The target was acylphosphatase from Bosea: MNLHLIISGRVQGVGYRQWFCERARAAGAAGWVRNRADGTVEAVLSGPTDIIEMLAVDAFEGPPGAGVEDIYRSEADASLLGAPGRSFVIAPSV

The starting nanobody, numbered sequentially along its chain, was: EVQLVESGGGLVQAGGSLRLFCAASGFIVSDHTTAWLRQAPGKRREWVALITRDSRELYADSVKDRFTISRDNAKNTVSLQMNSLKPEDTAIYFCARFVFDERALWGQGTQVTVSS

In silico complex, binder last:
């Protein structure tokens, strides 16, 4: 499953990217997470469907100090996926 | 109209059991991933359990082996059997549906209170 997430709320400046990256790595997912200039956090997840669904639901928690308001999900296309076989990383902000 | 309605919450003593229900209307519940999440006062919302379209079940570590998620396609419901309840399980429990290109659909929540 290849999933694209836009995470809204108090999600920047609270350690969200590091928190999400640790959860995704522990679950064995591939992909990346980054900040966007509009104040959202963007993530791409690749892996077994049940693991990716769990991570997308877990994303509503966030680290201490976060306040997730909404998560918009869509299918990740090839332009978003990055190099095959890579582990989960924090990507440069845009 | 598309909605989720939770029921079955209440007051229960520690060590007890409770079964929550999530009734779906306006869509077929088995076409989507359904999750239970919970939120205790002053805490962040955390996931509890989910069931996928292909009936795979996942559980948070804190509830594994105590809680069971299931789906009744004939009644268009998802349920959460909660056994060996602890005071730490006290929260408002929400069911949610997730689809592509849409915002998550949430129920109103049902209160579970576990007294020691």
């Amino acid at each position: 499953m290849n999933l694209h997430l836009i995470i809204s709320g108090r999600v920047q400046g609270v350690g969200y990217r590091q928190w999400f990256c640790e959860r995704a790595r522990a679950a064995g997912a591939a992909g990346w997470v980054r900040n966007r200039a509009d104040g959202t956090v963007e993530a791409v997840l690749s892996g077994p469907t049940d693991i990716i669904e769990m991570l997308a639901v877990d994303a509503f928690e966030g680290p201490p100090g976060a306040g997730v308001e909404d998560i918009y999900r869509s299918e990740a296309d090839a332009s978003l996926l990055g190099a095959p076989g890579r582990s989960f990383v924090i990507a440069p902000s845009v | 109209e598309v909605q989720l309605v939770e029921s079955g919450g209440g007051l229960v003593q520690a060590g007890g059991s409770l079964r929550l229900f999530c009734a779906a209307s306006g869509f077929i519940v088995s076409d989507h991933t359904t999750a239970w999440l919970r939120q205790a006062p002053g805490k962040r919302r955390e996931w509890v359990a989910l069931i996928t379209r292909d009936s795979r079940e996942l559980y948070a570590d804190s509830v594994k082996d105590r809680f069971t998620i299931s789906r009744d396609n004939a009644k268009n419901t998802v349920s959460l059997q909660m056994n060996s309840l602890k005071p730490e399980d006290t929260a408002i429990y929400f069911c949610a549906r997730f689809v592509f290109d849409e915002r998550a659909l949430w129920g109103q929540g049902t209160q579970v209170t576990v007294s020691s």

All structures and binding outcomes here were computed, and none was measured.

D101N/A104P, in CDR3 of the starting design, was predicted to weaken binding greatly. The D101 backbone had hydrogen-bonded to Y72 and R73 on a target strand, while A104 only grazed target F60, D70 and I71. The variant could not be placed reliably, leaving the loss unexplained, and the starting design remained the best design so far.

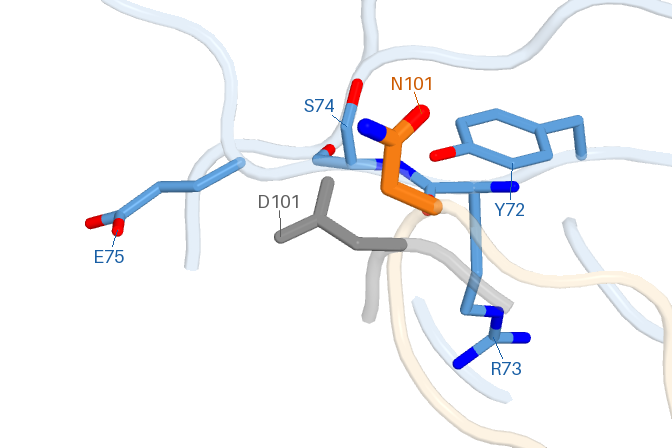
D101N is overlaid on the earlier pose near target Y72 and R73, with the old side chain gray, the new one orange and target residues blue. In every panel, a dashed line is a polar contact in that particular model; the text follows the consensus of the predictions, so the two can differ.

R56Y/D101E/E102D was predicted to weaken binding. In CDR2, tyrosine still lay against target D50 but could not keep arginine's salt bridge, while binder E101 retained the backbone bonds and added contact with target S74. The lost charge pair may have mattered, although no mutation was isolated.

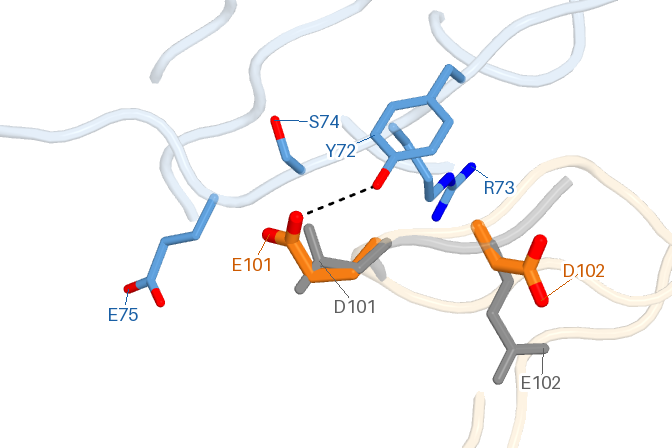
D101E and E102D are shown beside target Y72, R73 and S74.

V99A/D101N was predicted to strengthen binding and became the best design so far. Little changed locally: A99 still brushed target R73, and N101 kept both backbone bonds. Elsewhere, the binder's A104 backbone gained a hydrogen bond to target D70, and its L50 and T52 reached V57 and E53 on the target helix, suggesting a subtle resettling.

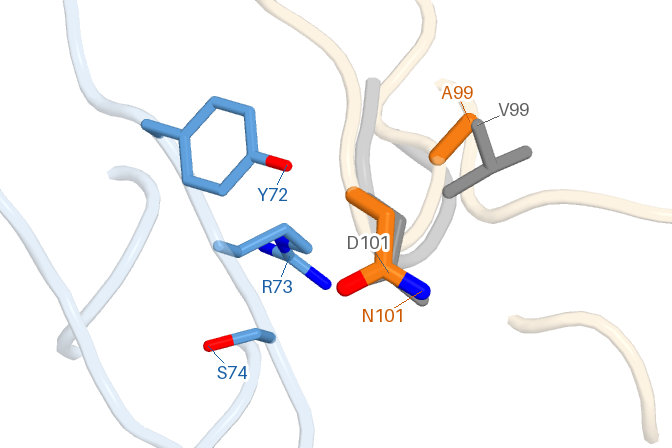
D101N and V99A are shown with target Y72, R73 and S74.

On that background, L50I/L58R/R103N was predicted to weaken binding sharply. I50 kept leucine's contacts, and R58 gained a salt bridge to target D50. Target D70, however, lost both its salt bridge to binder position 103 and its hydrogen bond to A104, which perhaps outweighed the gain in CDR2.

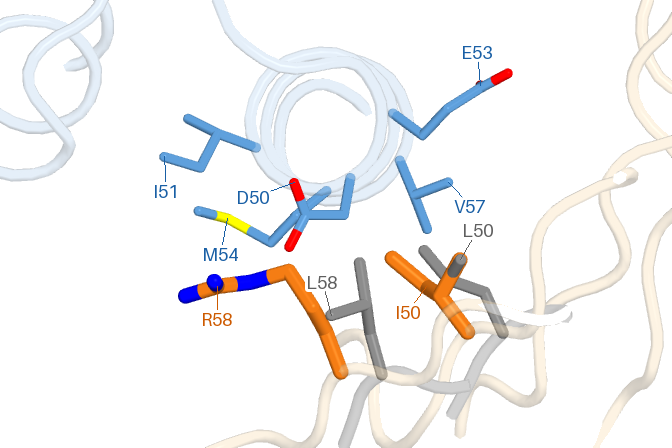
L50I and L58R appear with target D50, I51, M54 and V57.

N101M/R103Y/A104H was predicted to weaken binding severely. The three replaced residues had held target D70, Y72 and R73 through backbone bonds and a salt bridge. No dependable pose emerged, so crowding along that strand was only a possible cause.

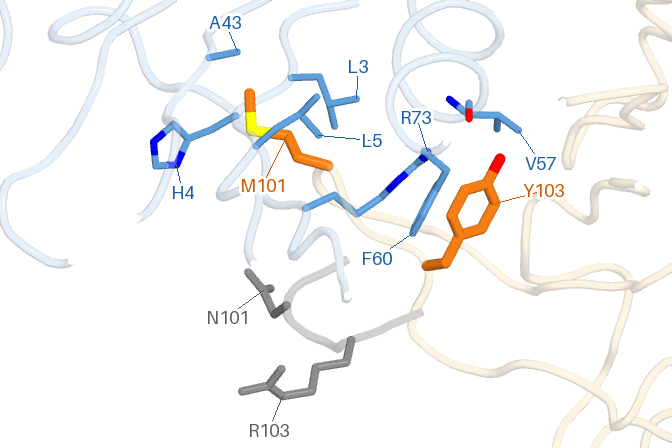
N101M and R103Y are overlaid on the earlier pose near target L3, F60 and R73.

For L50V/F100S/R103Y, the prediction was much weaker binding. The shorter V50 kept target V57 but lost E53 and M54, and serine gave up phenylalanine's packing against target L3 and R73 through E75. Y103 spread across target D70, I71 and Y72 without the salt bridge. Lost nonpolar contact at two sites plausibly contributed.

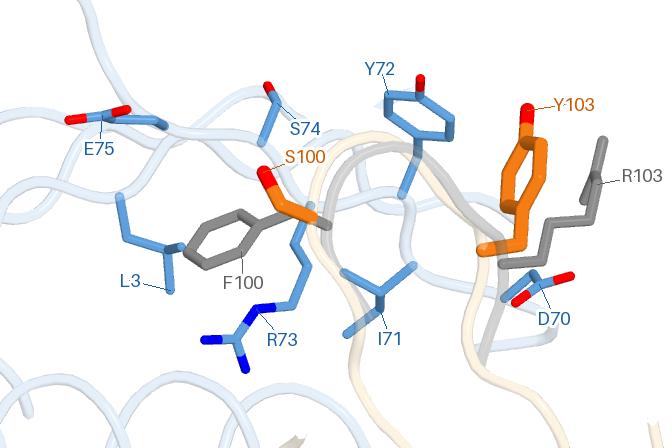
F100S and R103Y are shown with target L3 and D70 through E75.

T52D/F98D/E102Y was predicted to weaken binding greatly and gave no trustworthy pose. Binder F98 had rested on target V57, F60 and R73, and T52 on target E53. The aspartates would put one negative charge on a largely hydrophobic patch and another beside an acid, both probably costly.

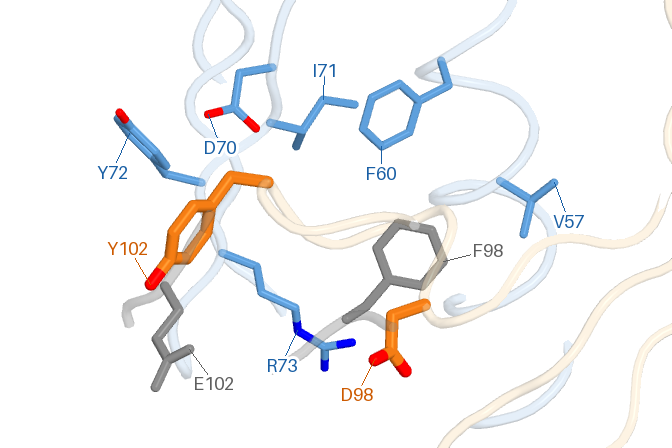
F98D and E102Y appear with target V57, F60, Y72 and R73.

I28T/E102D/R103H was predicted to leave binding about unchanged and was not kept. Position 28 in CDR1 made no lasting contact with either side chain. H103 traded the salt bridge to target D70 for a hydrogen bond and reached Y72, while D102 gained a backbone bond to target R73. The salt bridge therefore seemed replaceable.

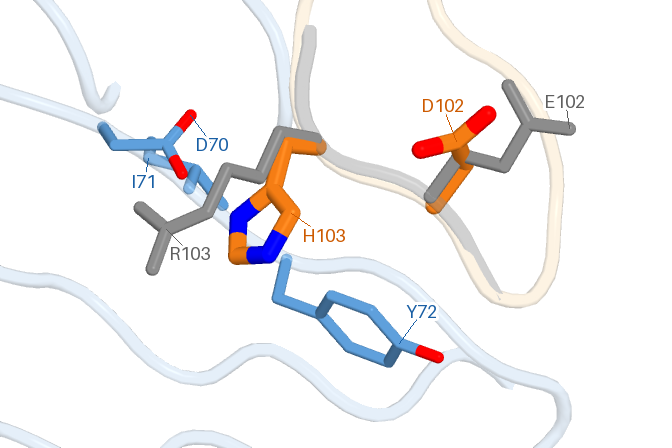
R103H and E102D are shown beside target D70, I71 and Y72.

With T33R/A99Y, binding was predicted to weaken sharply. T33 in CDR1 had hydrogen-bonded to target E53, and A99 had just touched target R73. Arginine might have paired with that glutamate, but no reliable complex emerged, possibly because one or both larger side chains lacked room.

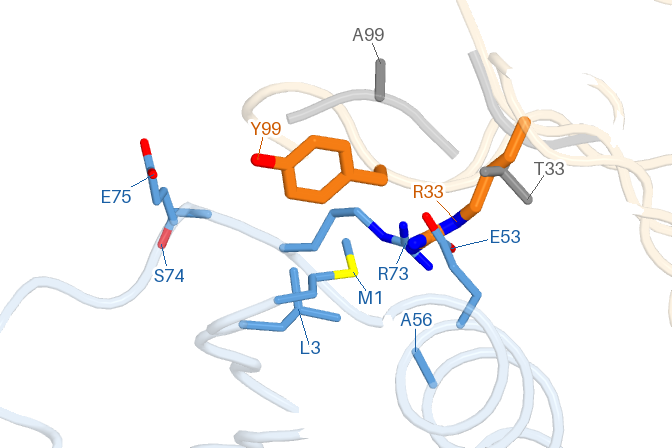
T33R and A99Y are overlaid on the earlier pose near target L3, E53 and R73.

T33I/R56L/L58Q was predicted to weaken binding greatly. Isoleucine still touched target E53 but lacked threonine's hydrogen-bonding hydroxyl, and binder L50 and T52 lost contact with that glutamate. L56 gave up the salt bridge to target D50, whose backbone bonded to Q58 instead. Overall, the hold on the helix appeared looser.

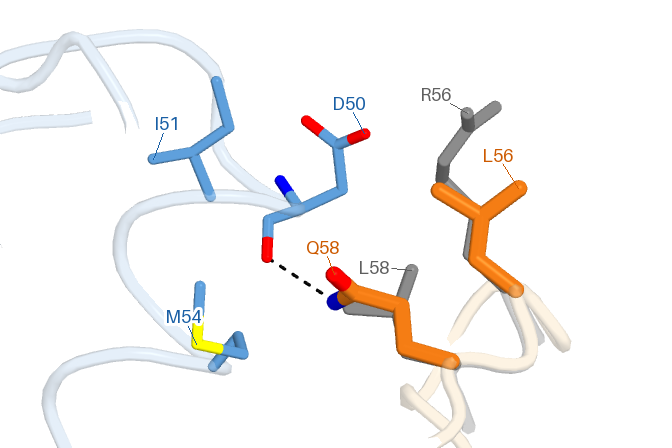
L58Q and R56L are shown with target D50, I51 and M54.

Binding of L58G/A99I/F100M was predicted to be far weaker. M100 preserved phenylalanine's contacts and I99 stayed marginal, but glycine removed the packing against target D50. The bond from binder A104 to target D70 also disappeared, and either loss could have contributed.

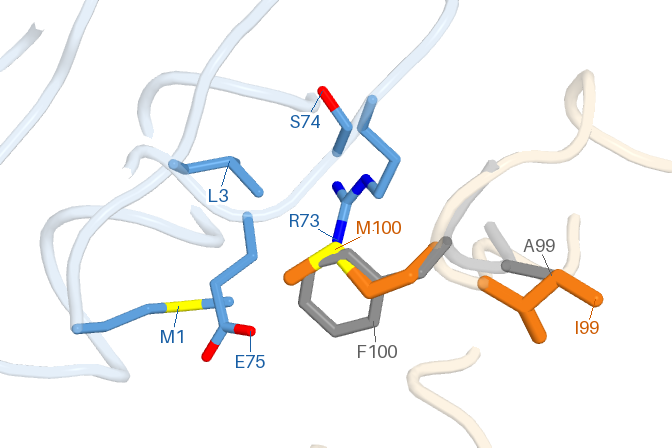
F100M and A99I appear with target L3, R73, S74 and E75.

R56S/F100L/E102D was predicted to strengthen binding and became the best design so far. S56 surrendered the salt bridge to target D50, and L100 retained only target S74. In return, D102 bonded backbone to backbone with target R73, while binder L58 and A104 gained packing on target M54 and F60, respectively. Apparently neither the arginine nor the aromatic ring was essential.

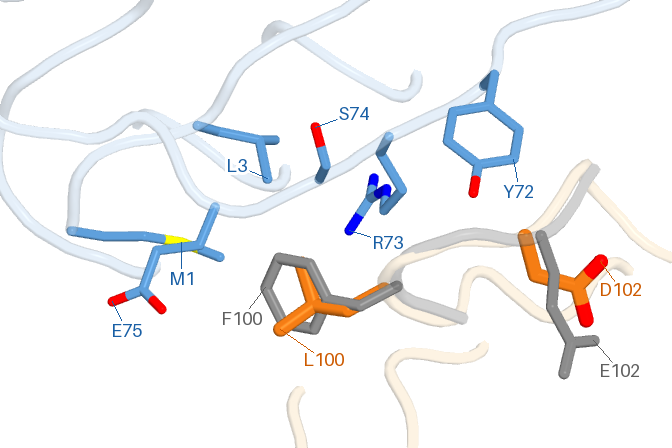
F100L and E102D are shown with target L3, Y72, R73 and S74.

Made from that design, L50V/N101V was predicted to weaken binding severely. V50 again lost target M54. V101 touched target S74 but lost the backbone bonds to Y72 and R73, perhaps because its branched side chain shifted the loop. New hydrogen bonds from binder R44, W47 and A99 evidently did not compensate.

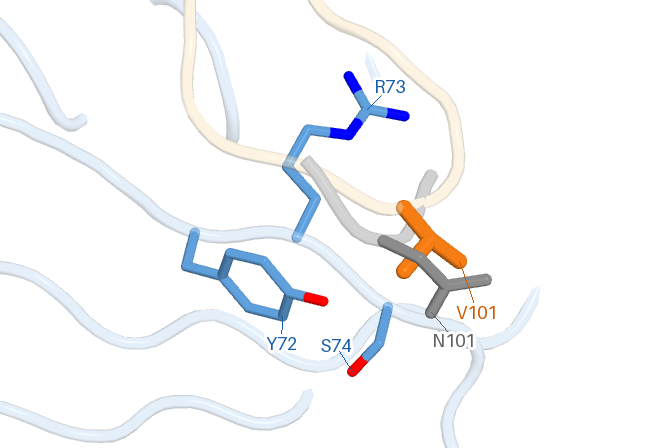
N101V is shown beside target Y72, R73 and S74.

R53A/R103Y/A104P was predicted to strengthen binding and was carried forward. Binder position 53 had no persistent contact before or after. Y103 exchanged the salt bridge for broader packing on target D70, I71 and Y72. P104 stayed against target F60 and lost the backbone bond to D70, but may have stiffened the loop. Both CDR3 mutations had appeared in variants with far weaker predicted binding, so their value probably depended on context.

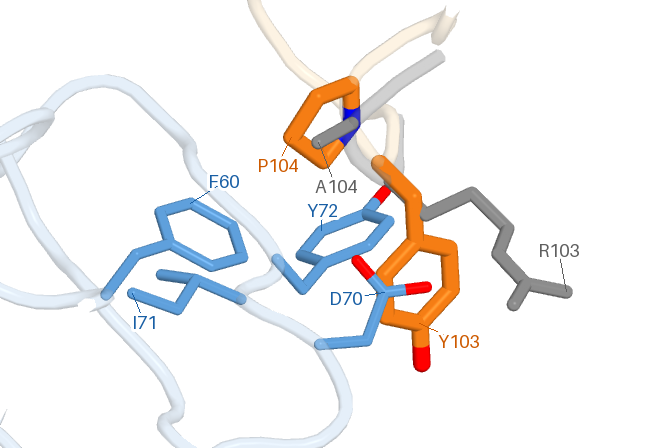
R103Y and A104P appear with target F60, D70, I71 and Y72.

Against this new best design so far, L58F/F98S/Y103R was predicted to weaken binding greatly. The nanobody moved to another pose, with F58 on target F60, V68 and E69, S98 bonded to target D58, and R103 making no stable contact. Removing the F98 ring may have released a hydrophobic anchor.

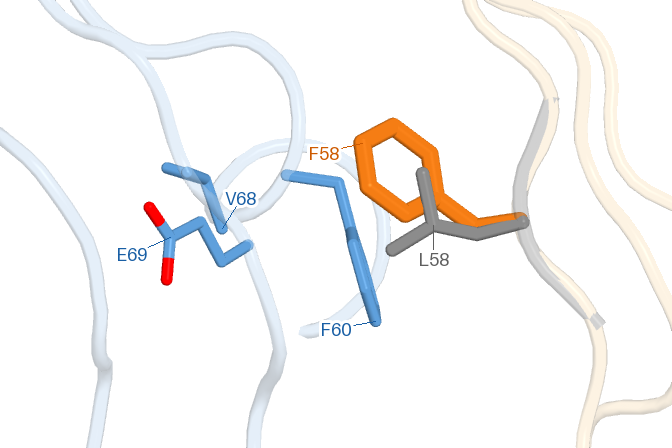
L58F is shown near target F60, V68 and E69, with the old binder overlaid on the new pose.

For F98G/A99I, binding was predicted to weaken drastically, and no credible pose was found. Glycine removed the ring that had covered target V57, F60 and R73. This again suggested an anchoring role for F98, although A99I could have shared the blame.

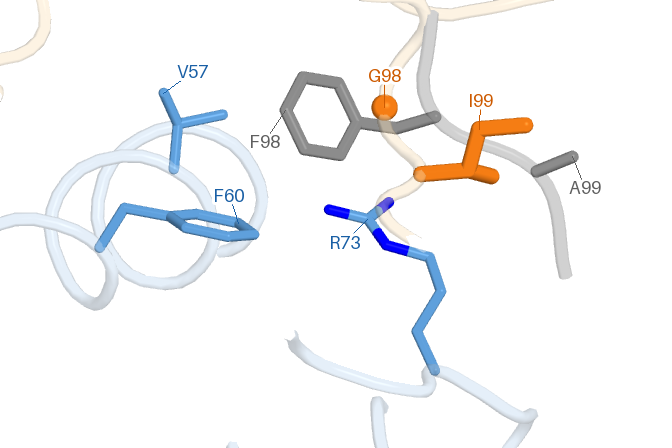
F98G and A99I are overlaid on the earlier pose near target V57, F60 and R73.

T33E/N101A was predicted to weaken binding sharply. E33 left target E53 for a salt bridge with R86, A101 lost the target strand, and binder A35, L37 and L50 all came off target V57. Like the other replacements for T33, glutamate may have fitted poorly, here with the added problem of like charges.

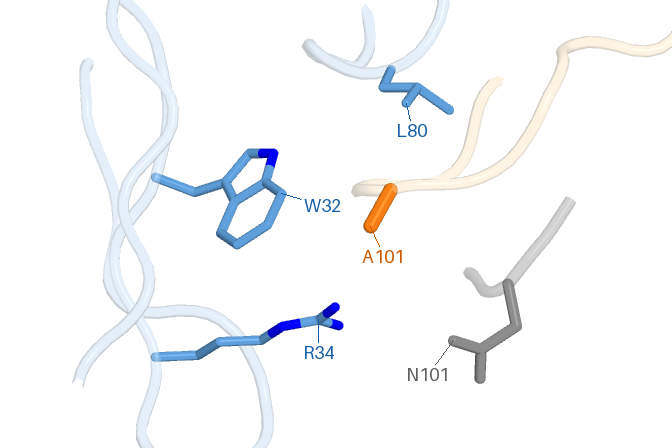
N101A is shown near target W32, R34 and L80, with the old binder overlaid on the new pose.

L50K/S56D/Y103T was predicted to weaken binding greatly, with no reliable placement. Judging from the earlier pose, lysine would bring charge onto target M54 and V57, aspartate would approach target D50, and threonine would cover less of the strand than tyrosine.

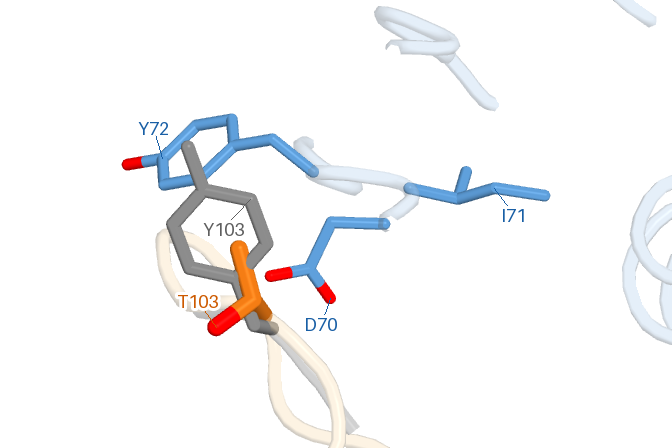
Y103T is shown with target D70, I71 and Y72.

The best design overall carried R53A/R56S/V99A/F100L/D101N/E102D/R103Y/A104P and was predicted to bind far more strongly than the start, with a confidently modelled interface: EVQLVESGGGLVQAGGSLRLFCAASGFIVSDHTTAWLRQAPGKRREWVALITADSSELYADSVKDRFTISRDNAKNTVSLQMNSLKPEDTAIYFCARFALNDYPLWGQGTQVTVSS

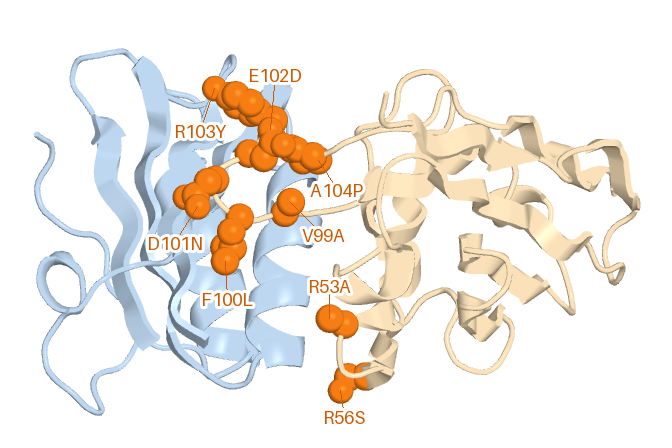
The final complex is shown with the target pale blue, the binder pale orange and the side chains that differ from the start as orange spheres.

For this target, the predictions favored hydrophobic cover over M54, V57 and F60 on its helix, supplied by binder A35, L37, W47, L50, L58, F98, P104 and W106. Around that core, they favored a small hydrogen-bonding threonine at binder position 33 facing target E53, and framework R44 stayed paired with target E61. Along the target strand, they favored backbone bonds from binder N101 and D102, supported by a small residue at 99, leucine at 100 and tyrosine at 103. Salt bridges to target D50 and D70 appeared dispensable. The changes to avoid, all inferred from combined mutations, were removing the F98 ring, replacing T33, shortening or charging L50, and pulling the CDR3 backbone away from target Y72 and R73.